# Nanobody mutations against a DUF937 domain-containing protein

The target is a DUF937 domain-containing protein from Alcaligenaceae.

Target sequence: MTMSLLNSVLSRAASVVLGKDQKEQATLLTAFLQAVNQYPGGINGLLEAFKQGGLGAVVQSWMSQGENLPIAPAQLQQVLGHSMVDDLVSKTGLNQDSVLNHLSSLLPVVVDKIFSQNNNTVNDSGQVDMSQVMSTVFAMLTKK

Starting nanobody, numbered sequentially along the chain: EVQLVESGGGLVQAGGSLRLSCVASGIGADLDFMAWYRQPPGNERDWVATIILPLTVYADSVKGRFTVSRDNAKNTLYLQMNSLEPEDTATYYCWDEENKIWGQGTLVTVSS

Co-folded model of the target and the binder:
């Protein structure tokens, strides 16, 4: 039903105050990208871990022009490991299920944006430029 | 309506310190999701730091030298700037991400 979809888009575009879910996603994304920058090889090393975990086609879909393949929270936890998930829980105050559910929804879109939008977002060492994230990528979350 | 007013800018020698203030006022004003940006003369506005509770995040160029803090009783966001360098010269702006409001800016000039 086209009216229902249009109303949803207009309502989210008109919001001037972040909802709790949007603030949680923004906080989690920030903590996640900081954690990725401490991962061996940065985001490139993490994406390689996904490929080695059998999720290469999934990751490749996020970095290409086509539709993004989904990732389940359990698959995400398997690749990230207990240590990274525990760190995100501690830094954000969210519980483990919320961390994994939010990341499973956010990660395909964020990776797509990072690799499709700007050559300067990720440096040669795989480090994500937080200035670029705060200035450009982060804005997409606050519009919902 | 939310309004942001920055203050505390001025002329300082390299190696010195300044504390900038951003007073938030109006219905709906809070300090939960705020940022500092700066605009060097003749350049675009650059991100400096963000507070998004419980996190505070800094640009690499200022990490270790600048600190964001809040005084909720005064509804004021602070930027403590230490070990200032000439490249820190800029107009500094406070940004409220929830309300999409900029302050007017306060000029910081760092002389060598």

Every structure and binding outcome here comes from computer prediction, and none has been measured.

Step 1. We change the binder's Val57 to Ser, Glu98 to Asp and Lys100 to Arg. Against the starting design, our template, the predicted hold on the target is looser. In the template, Val57 rests on target Met134, Glu98 forms a salt bridge with target Lys23, and Lys100 hydrogen-bonds to target Thr142. The variant cannot be placed reliably, so we cannot tell which contact suffers.

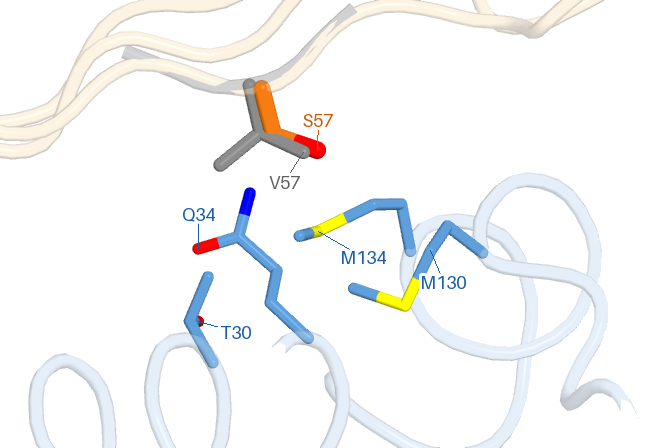
Val57 to Ser, overlaid on the earlier pose near target Met130 and Met134, with the old side chain gray, the new one orange and target residues blue. Throughout, dashed lines are the polar contacts of just the one model drawn; the discussion ignores those that don't recur across predictions.

Step 2. We change Ile52 to Phe, in CDR2, and the prediction is weaker binding. Isoleucine lies against the target helix at Ala26 and Thr27. Phenylalanine yields no trustworthy pose, perhaps because its ring is too bulky there.

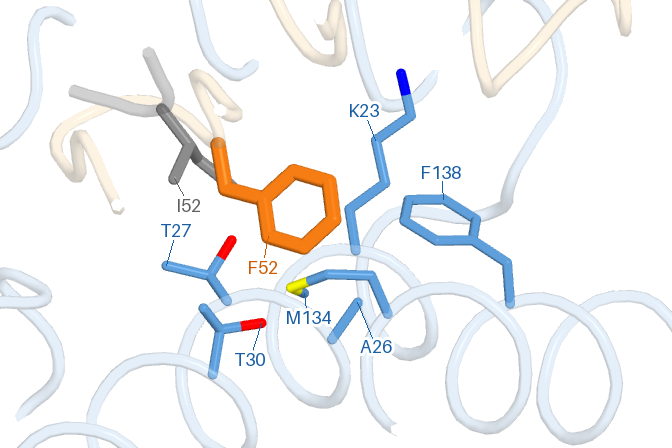
Ile52 to Phe, with target Ala26, Thr27 and Thr30.

Step 3. With Leu55 to Ile and Glu97 to Pro, predicted binding strength grows greatly, and this becomes the template. The pose shifts. Leu55 touched target Thr27, Thr30 and Ala31, while Ile55 rests on Ala31. In CDR3, Pro97 still hydrogen-bonds to target Thr142, using its backbone, and adds contact with target Phe138. Binder Ala35 also reaches Phe138, and binder Phe33 trades target Ala26 for Lys23 and Leu141. Better nonpolar packing may explain the gain, though neither mutation is isolated.

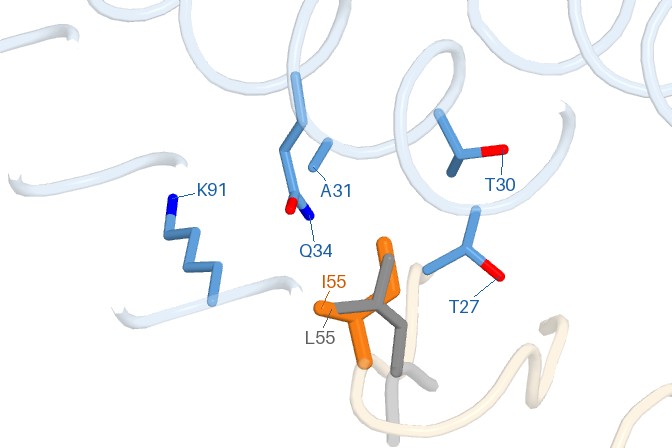
Leu55 to Ile, with target Thr27, Thr30 and Ala31.

Step 4. After Leu53 to Pro, computed affinity turns out lower. Leucine only grazes target Thr27, and proline makes no lasting contact. The losses lie in CDR3, where Pro97 and Glu98 give up backbone hydrogen bonds to target Thr142 and Lys143. Proline may bend CDR2 enough to unsettle the whole binder.

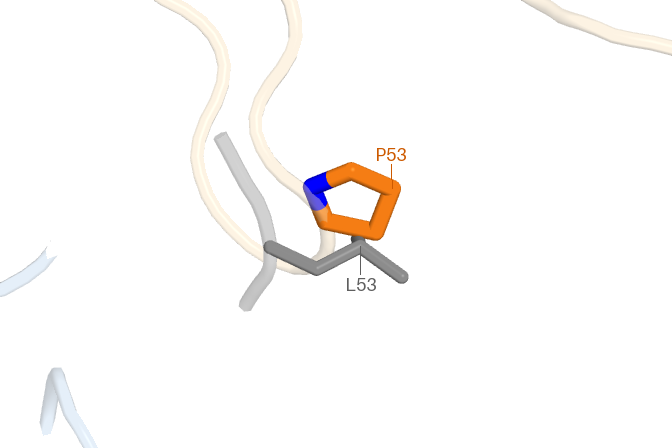
Leu53 to Pro, with no target residue close enough to draw.

Step 5. For Asp30 to Tyr with Leu53 to Glu, predicted affinity falls relative to the template. Asp30, in CDR1, forms a salt bridge with target Lys23, whereas the uncharged tyrosine finds no steady partner. Glu53, like leucine, just brushes target Thr27. The lost charge pair is the likelier cause.

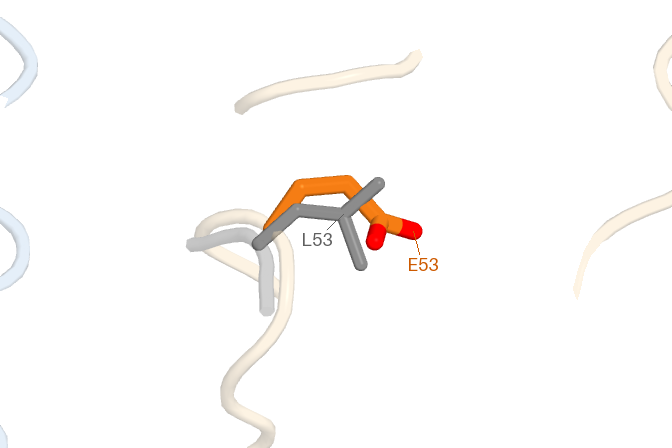
Leu53 to Glu, with no target residue within drawing distance.

Step 6. We combine Phe33 to Trp, Leu53 to Gln and Pro97 to Asn. The modelled hold is far looser than the template's. No dependable pose emerges. Two well-engaged residues have changed together, Phe33 against target Lys23 and Leu141 and Pro97 against target Phe138, so the blame stays divided.

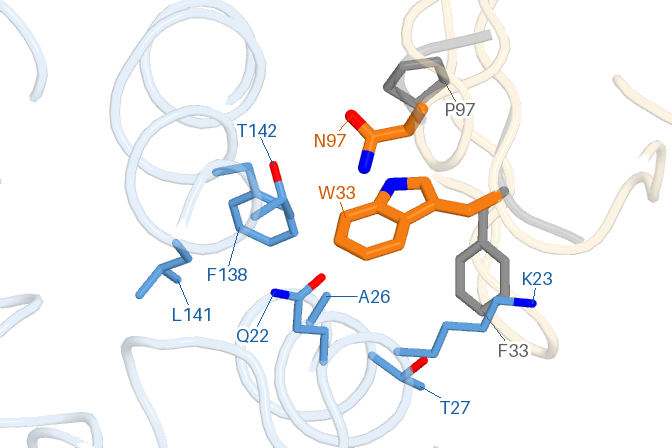
Phe33 to Trp and Pro97 to Asn, with target Lys23, Phe138, Leu141 and Thr142.

Step 7. We change Pro97 to Phe alone, and the prediction is much weaker binding. Proline sits on target Phe138 and bonds to Thr142, while the variant has no reliable placement. Being nonpolar is apparently insufficient here. Proline's compact ring and constrained backbone probably both matter.

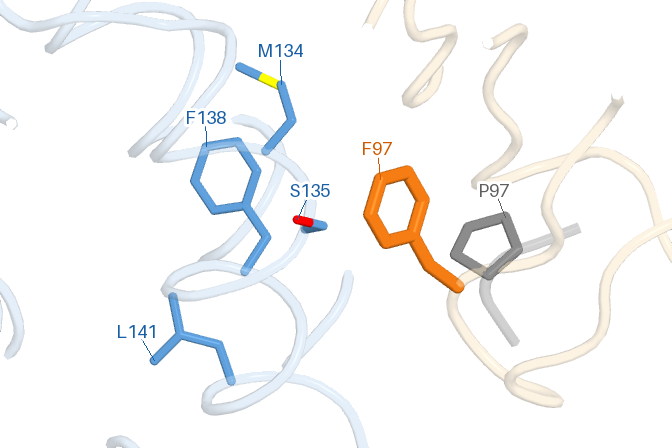
Pro97 to Phe, with target Phe138 and Leu141.

Step 8. With Asp30 to Val, Phe33 to Gln and Ala35 to Trp, expected binding strength shrinks sharply. The variant's pose is uncertain. It removes the charge facing target Lys23 and the ring on target Leu141, and puts a large side chain where alanine meets target Phe138. Any of these could be costly.

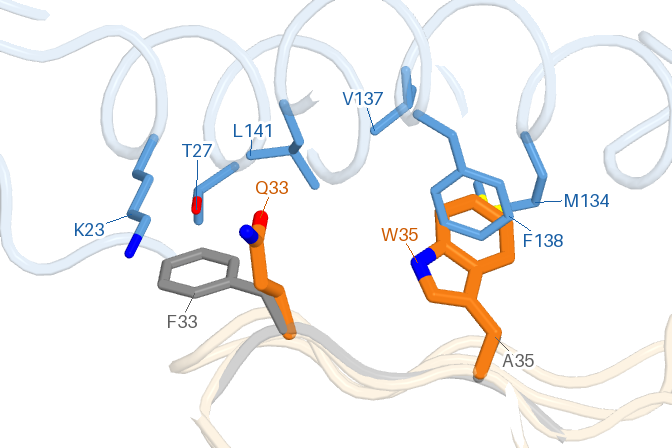
Phe33 to Gln and Ala35 to Trp, overlaid on the earlier pose near target Lys23, Phe138 and Leu141.

Step 9. After Phe33 to Tyr, predicted affinity turns out higher, and we carry the tyrosine forward. Both rings lie against target Lys23 and Leu141, and binder Ile52 now reaches Leu141 too. The added hydroxyl may suit this partly polar spot, but the contacts do not settle why it helps.

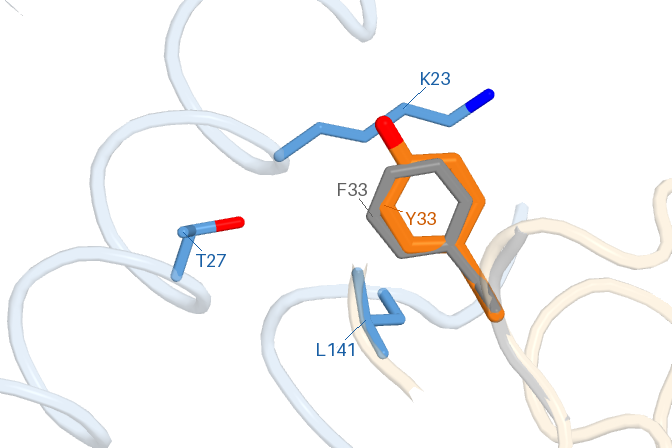
Phe33 to Tyr, with the old binder overlaid on the new pose beside target Lys23, Thr27 and Leu141.

Step 10. For Leu53 to Phe, Ile55 to Lys and Glu98 to Lys, computed affinity falls steeply. In the template, Ile55 lies on target Thr27 and Ala31, and Glu98 pairs with target Lys23 while touching Lys143. No credible pose remains. Repulsion between the new lysines and the target's own is one possible cause.

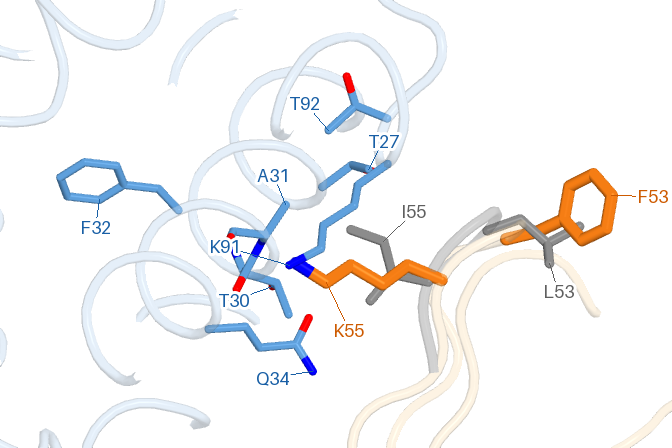
Ile55 to Lys and Leu53 to Phe, overlaid on the earlier pose near target Thr27, Ala31 and Lys91.

Step 11. We pair Ile52 to Val with Ile55 to Phe, and the predicted hold is much looser. Val52 loses isoleucine's contacts with target Thr30 and Leu141, while Phe55 spreads onto target Thr30, Gln34 and Lys91. The pose shifts, pulling binder Ala35 and Tyr37 off target Phe138 and Tyr33 off Leu141. Extra contact at position 55 seems a poor trade for that nonpolar patch.

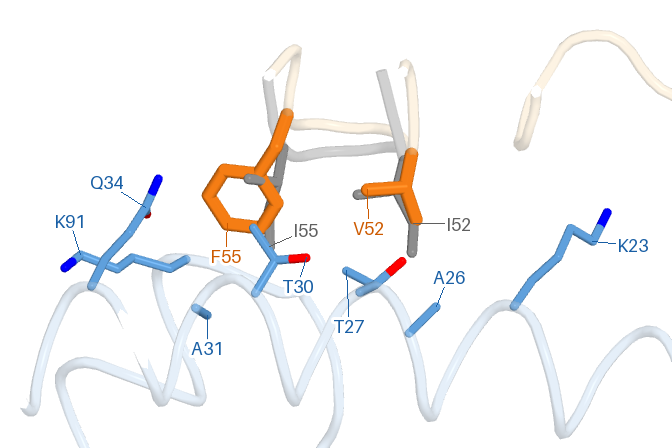
Ile55 to Phe and Ile52 to Val, with target Thr27, Thr30, Gln34 and Lys91.

Step 12. We make Leu53 to Ser, Pro54 to His and Glu98 to Ile. The prediction is improved binding, and all three enter the template. Ser53 stays marginal, and His54 loses proline's contact with target Thr92. Ile98 gives up the salt bridge to target Lys23, but keeps the backbone hydrogen bond to Lys143 and adds packing on Leu141. Binder Thr56 gains a backbone hydrogen bond to target Gln34, while Ile52 leaves Ala26 and Leu141. The new packing and bond may outweigh the losses, but no single mutation can take the credit.

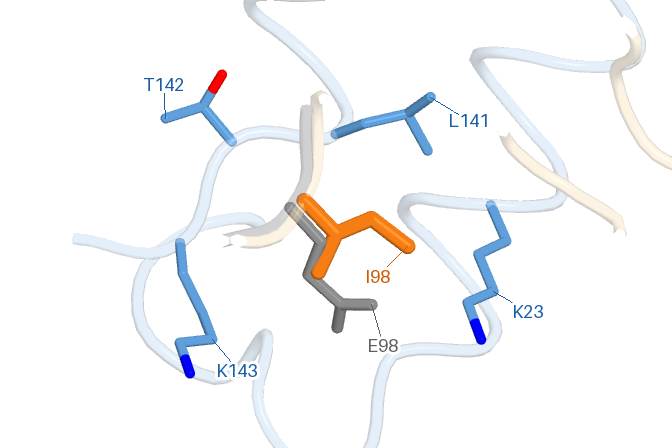
Glu98 to Ile, with target Lys23, Leu141 and Lys143.

Step 13. With Tyr33 to Met, Ser53 to Asn and Asn99 to Asp, modelled binding strength shrinks greatly. Met33 exchanges target Leu141 for Phe138, and Asp99 loses asparagine's hydrogen bond to target Lys143. Binder Trp95 leaves Phe138, and Ile98 loses both Leu141 and its backbone bond to Lys143. Asn53 gains a hydrogen bond to target Thr27 and binder Asp32 a salt bridge to target Lys23, but these apparently cannot offset the loosened CDR3.

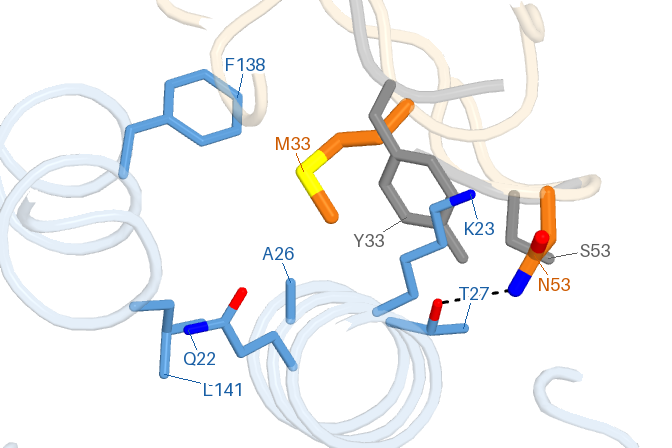
Tyr33 to Met and Ser53 to Asn, with target Lys23, Thr27, Phe138 and Leu141.

Step 14. After Ile55 to Lys, Val57 to Phe and Ile98 to Trp, predicted affinity turns out far lower. The original side chains rest on target Ala31, Met130 and Leu141, respectively. Their replacements are all larger and might crowd these sites, though without a reliable pose we cannot check.

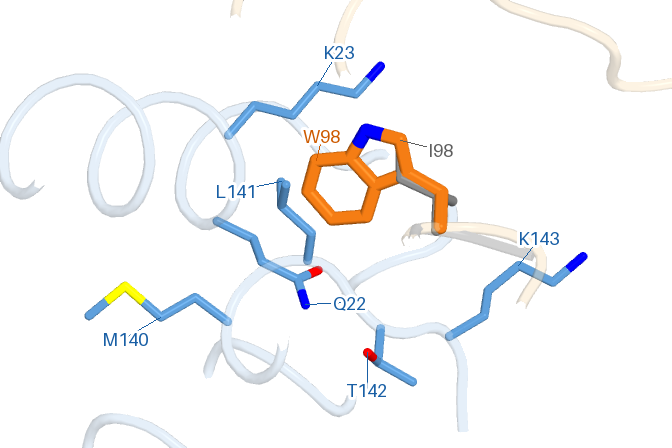
Ile98 to Trp, overlaid on the earlier pose near target Leu141, Thr142 and Lys143.

Step 15. For Tyr33 to Trp, Thr56 to Tyr and Ile98 to Gln, expected affinity falls. Tyr56 keeps the backbone bond to target Gln34. Trp33 reaches target Gln22, Ala26 and Thr142 but leaves Leu141, and Gln98 lets go of Leu141 and Lys143. The pose shifts, and binder Ala35 and Tyr37 lose target Phe138. Again, the decline accompanies a retreat from the nonpolar patch.

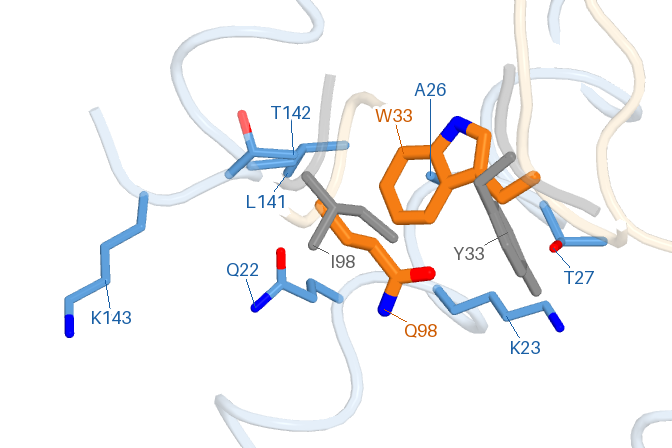
Tyr33 to Trp and Ile98 to Gln, with target Gln22, Lys23, Leu141 and Lys143.

Step 16. We change Ile52 to Leu and Ile55 to Leu. The predicted hold is about as firm as before, and the template stays. Leu52 adds target Val137, and Leu55 adds target Thr27, Thr30 and Lys91, while binder Thr56 loses its bond to target Gln34. These similar side chains seem interchangeable as a pair.

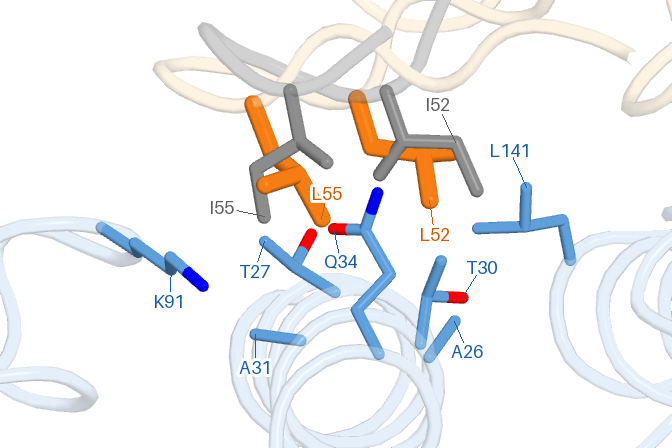
Ile55 to Leu and Ile52 to Leu, with target Thr27, Thr30, Ala31 and Lys91.

Step 17. We make Ile52 to Val, Ile55 to Leu and Pro97 to Glu, and the prediction is greatly weakened binding. Val52 trades target Thr27 for Ala26 and Phe138, and Leu55 adds Thr27 and Thr30. Glu97 touches target Phe138 but lacks the bond to Thr142. As the pose shifts, binder Ala35 and Tyr37 leave Phe138, and Tyr33 leaves Leu141. Since Leu55 is tolerated in step 16, suspicion falls on the other two mutations.

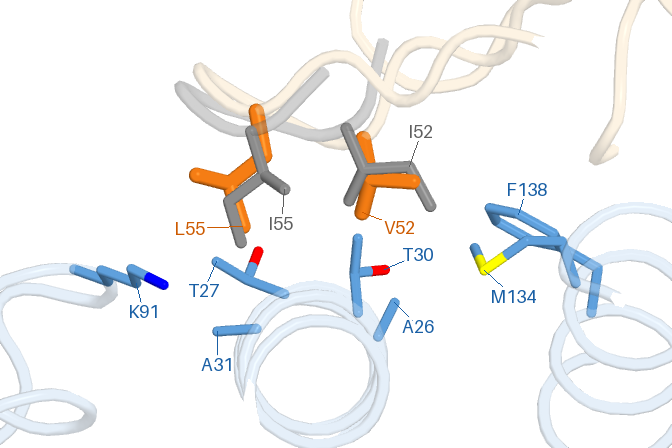
Ile52 to Val and Ile55 to Leu, with target Ala26, Thr30, Ala31 and Phe138.

The best design is the template from step 12, carrying Tyr33, Ser53, His54, Ile55, Pro97 and Ile98. It is predicted to bind far better than the start, with a confidently modelled interface.

Final sequence: EVQLVESGGGLVQAGGSLRLSCVASGIGADLDYMAWYRQPPGNERDWVATIISHITVYADSVKGRFTVSRDNAKNTLYLQMNSLEPEDTATYYCWDPINKIWGQGTLVTVSS

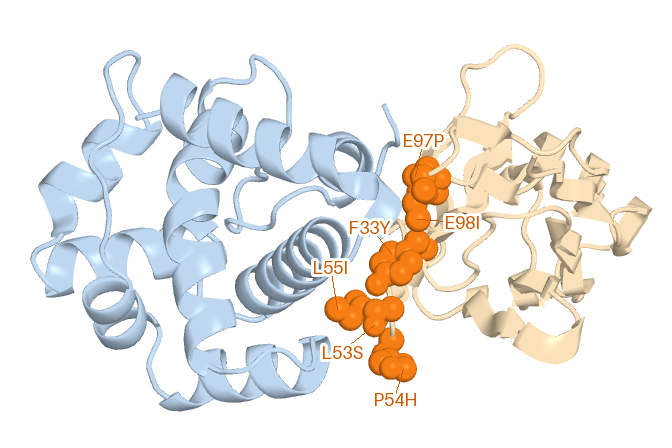
The final complex, with the target pale blue, the binder pale orange and side chains that differ from the start as orange spheres.

So what does this target want? The predictions favor close nonpolar packing around target Phe138 and Leu141. Binder Ala35, Tyr37, Thr50, Trp95 and Pro97 surround Phe138, while Tyr33 and Ile98 cover Leu141. The clearest single preferences are proline over phenylalanine at 97 and tyrosine over phenylalanine at 33. Medium aliphatic side chains suit binder positions 52 and 55, along target Thr27 to Ala31, and binder Trp47 and Val57 cover target Met130, with Trp47 also on Met134.

Among polar contacts, the predictions favor an acidic binder residue 30 facing target Lys23, Asn99 bonding to target Lys143, and backbone hydrogen bonds from binder positions 97 and 98 to target Thr142 and Lys143. They argue against phenylalanine at 52 and proline at 53 and, less certainly because other mutations come along, against valine at 52 and lysine or large rings at 55 and 98. Above all, they disfavor gaining contacts elsewhere at the price of target Phe138 and Leu141.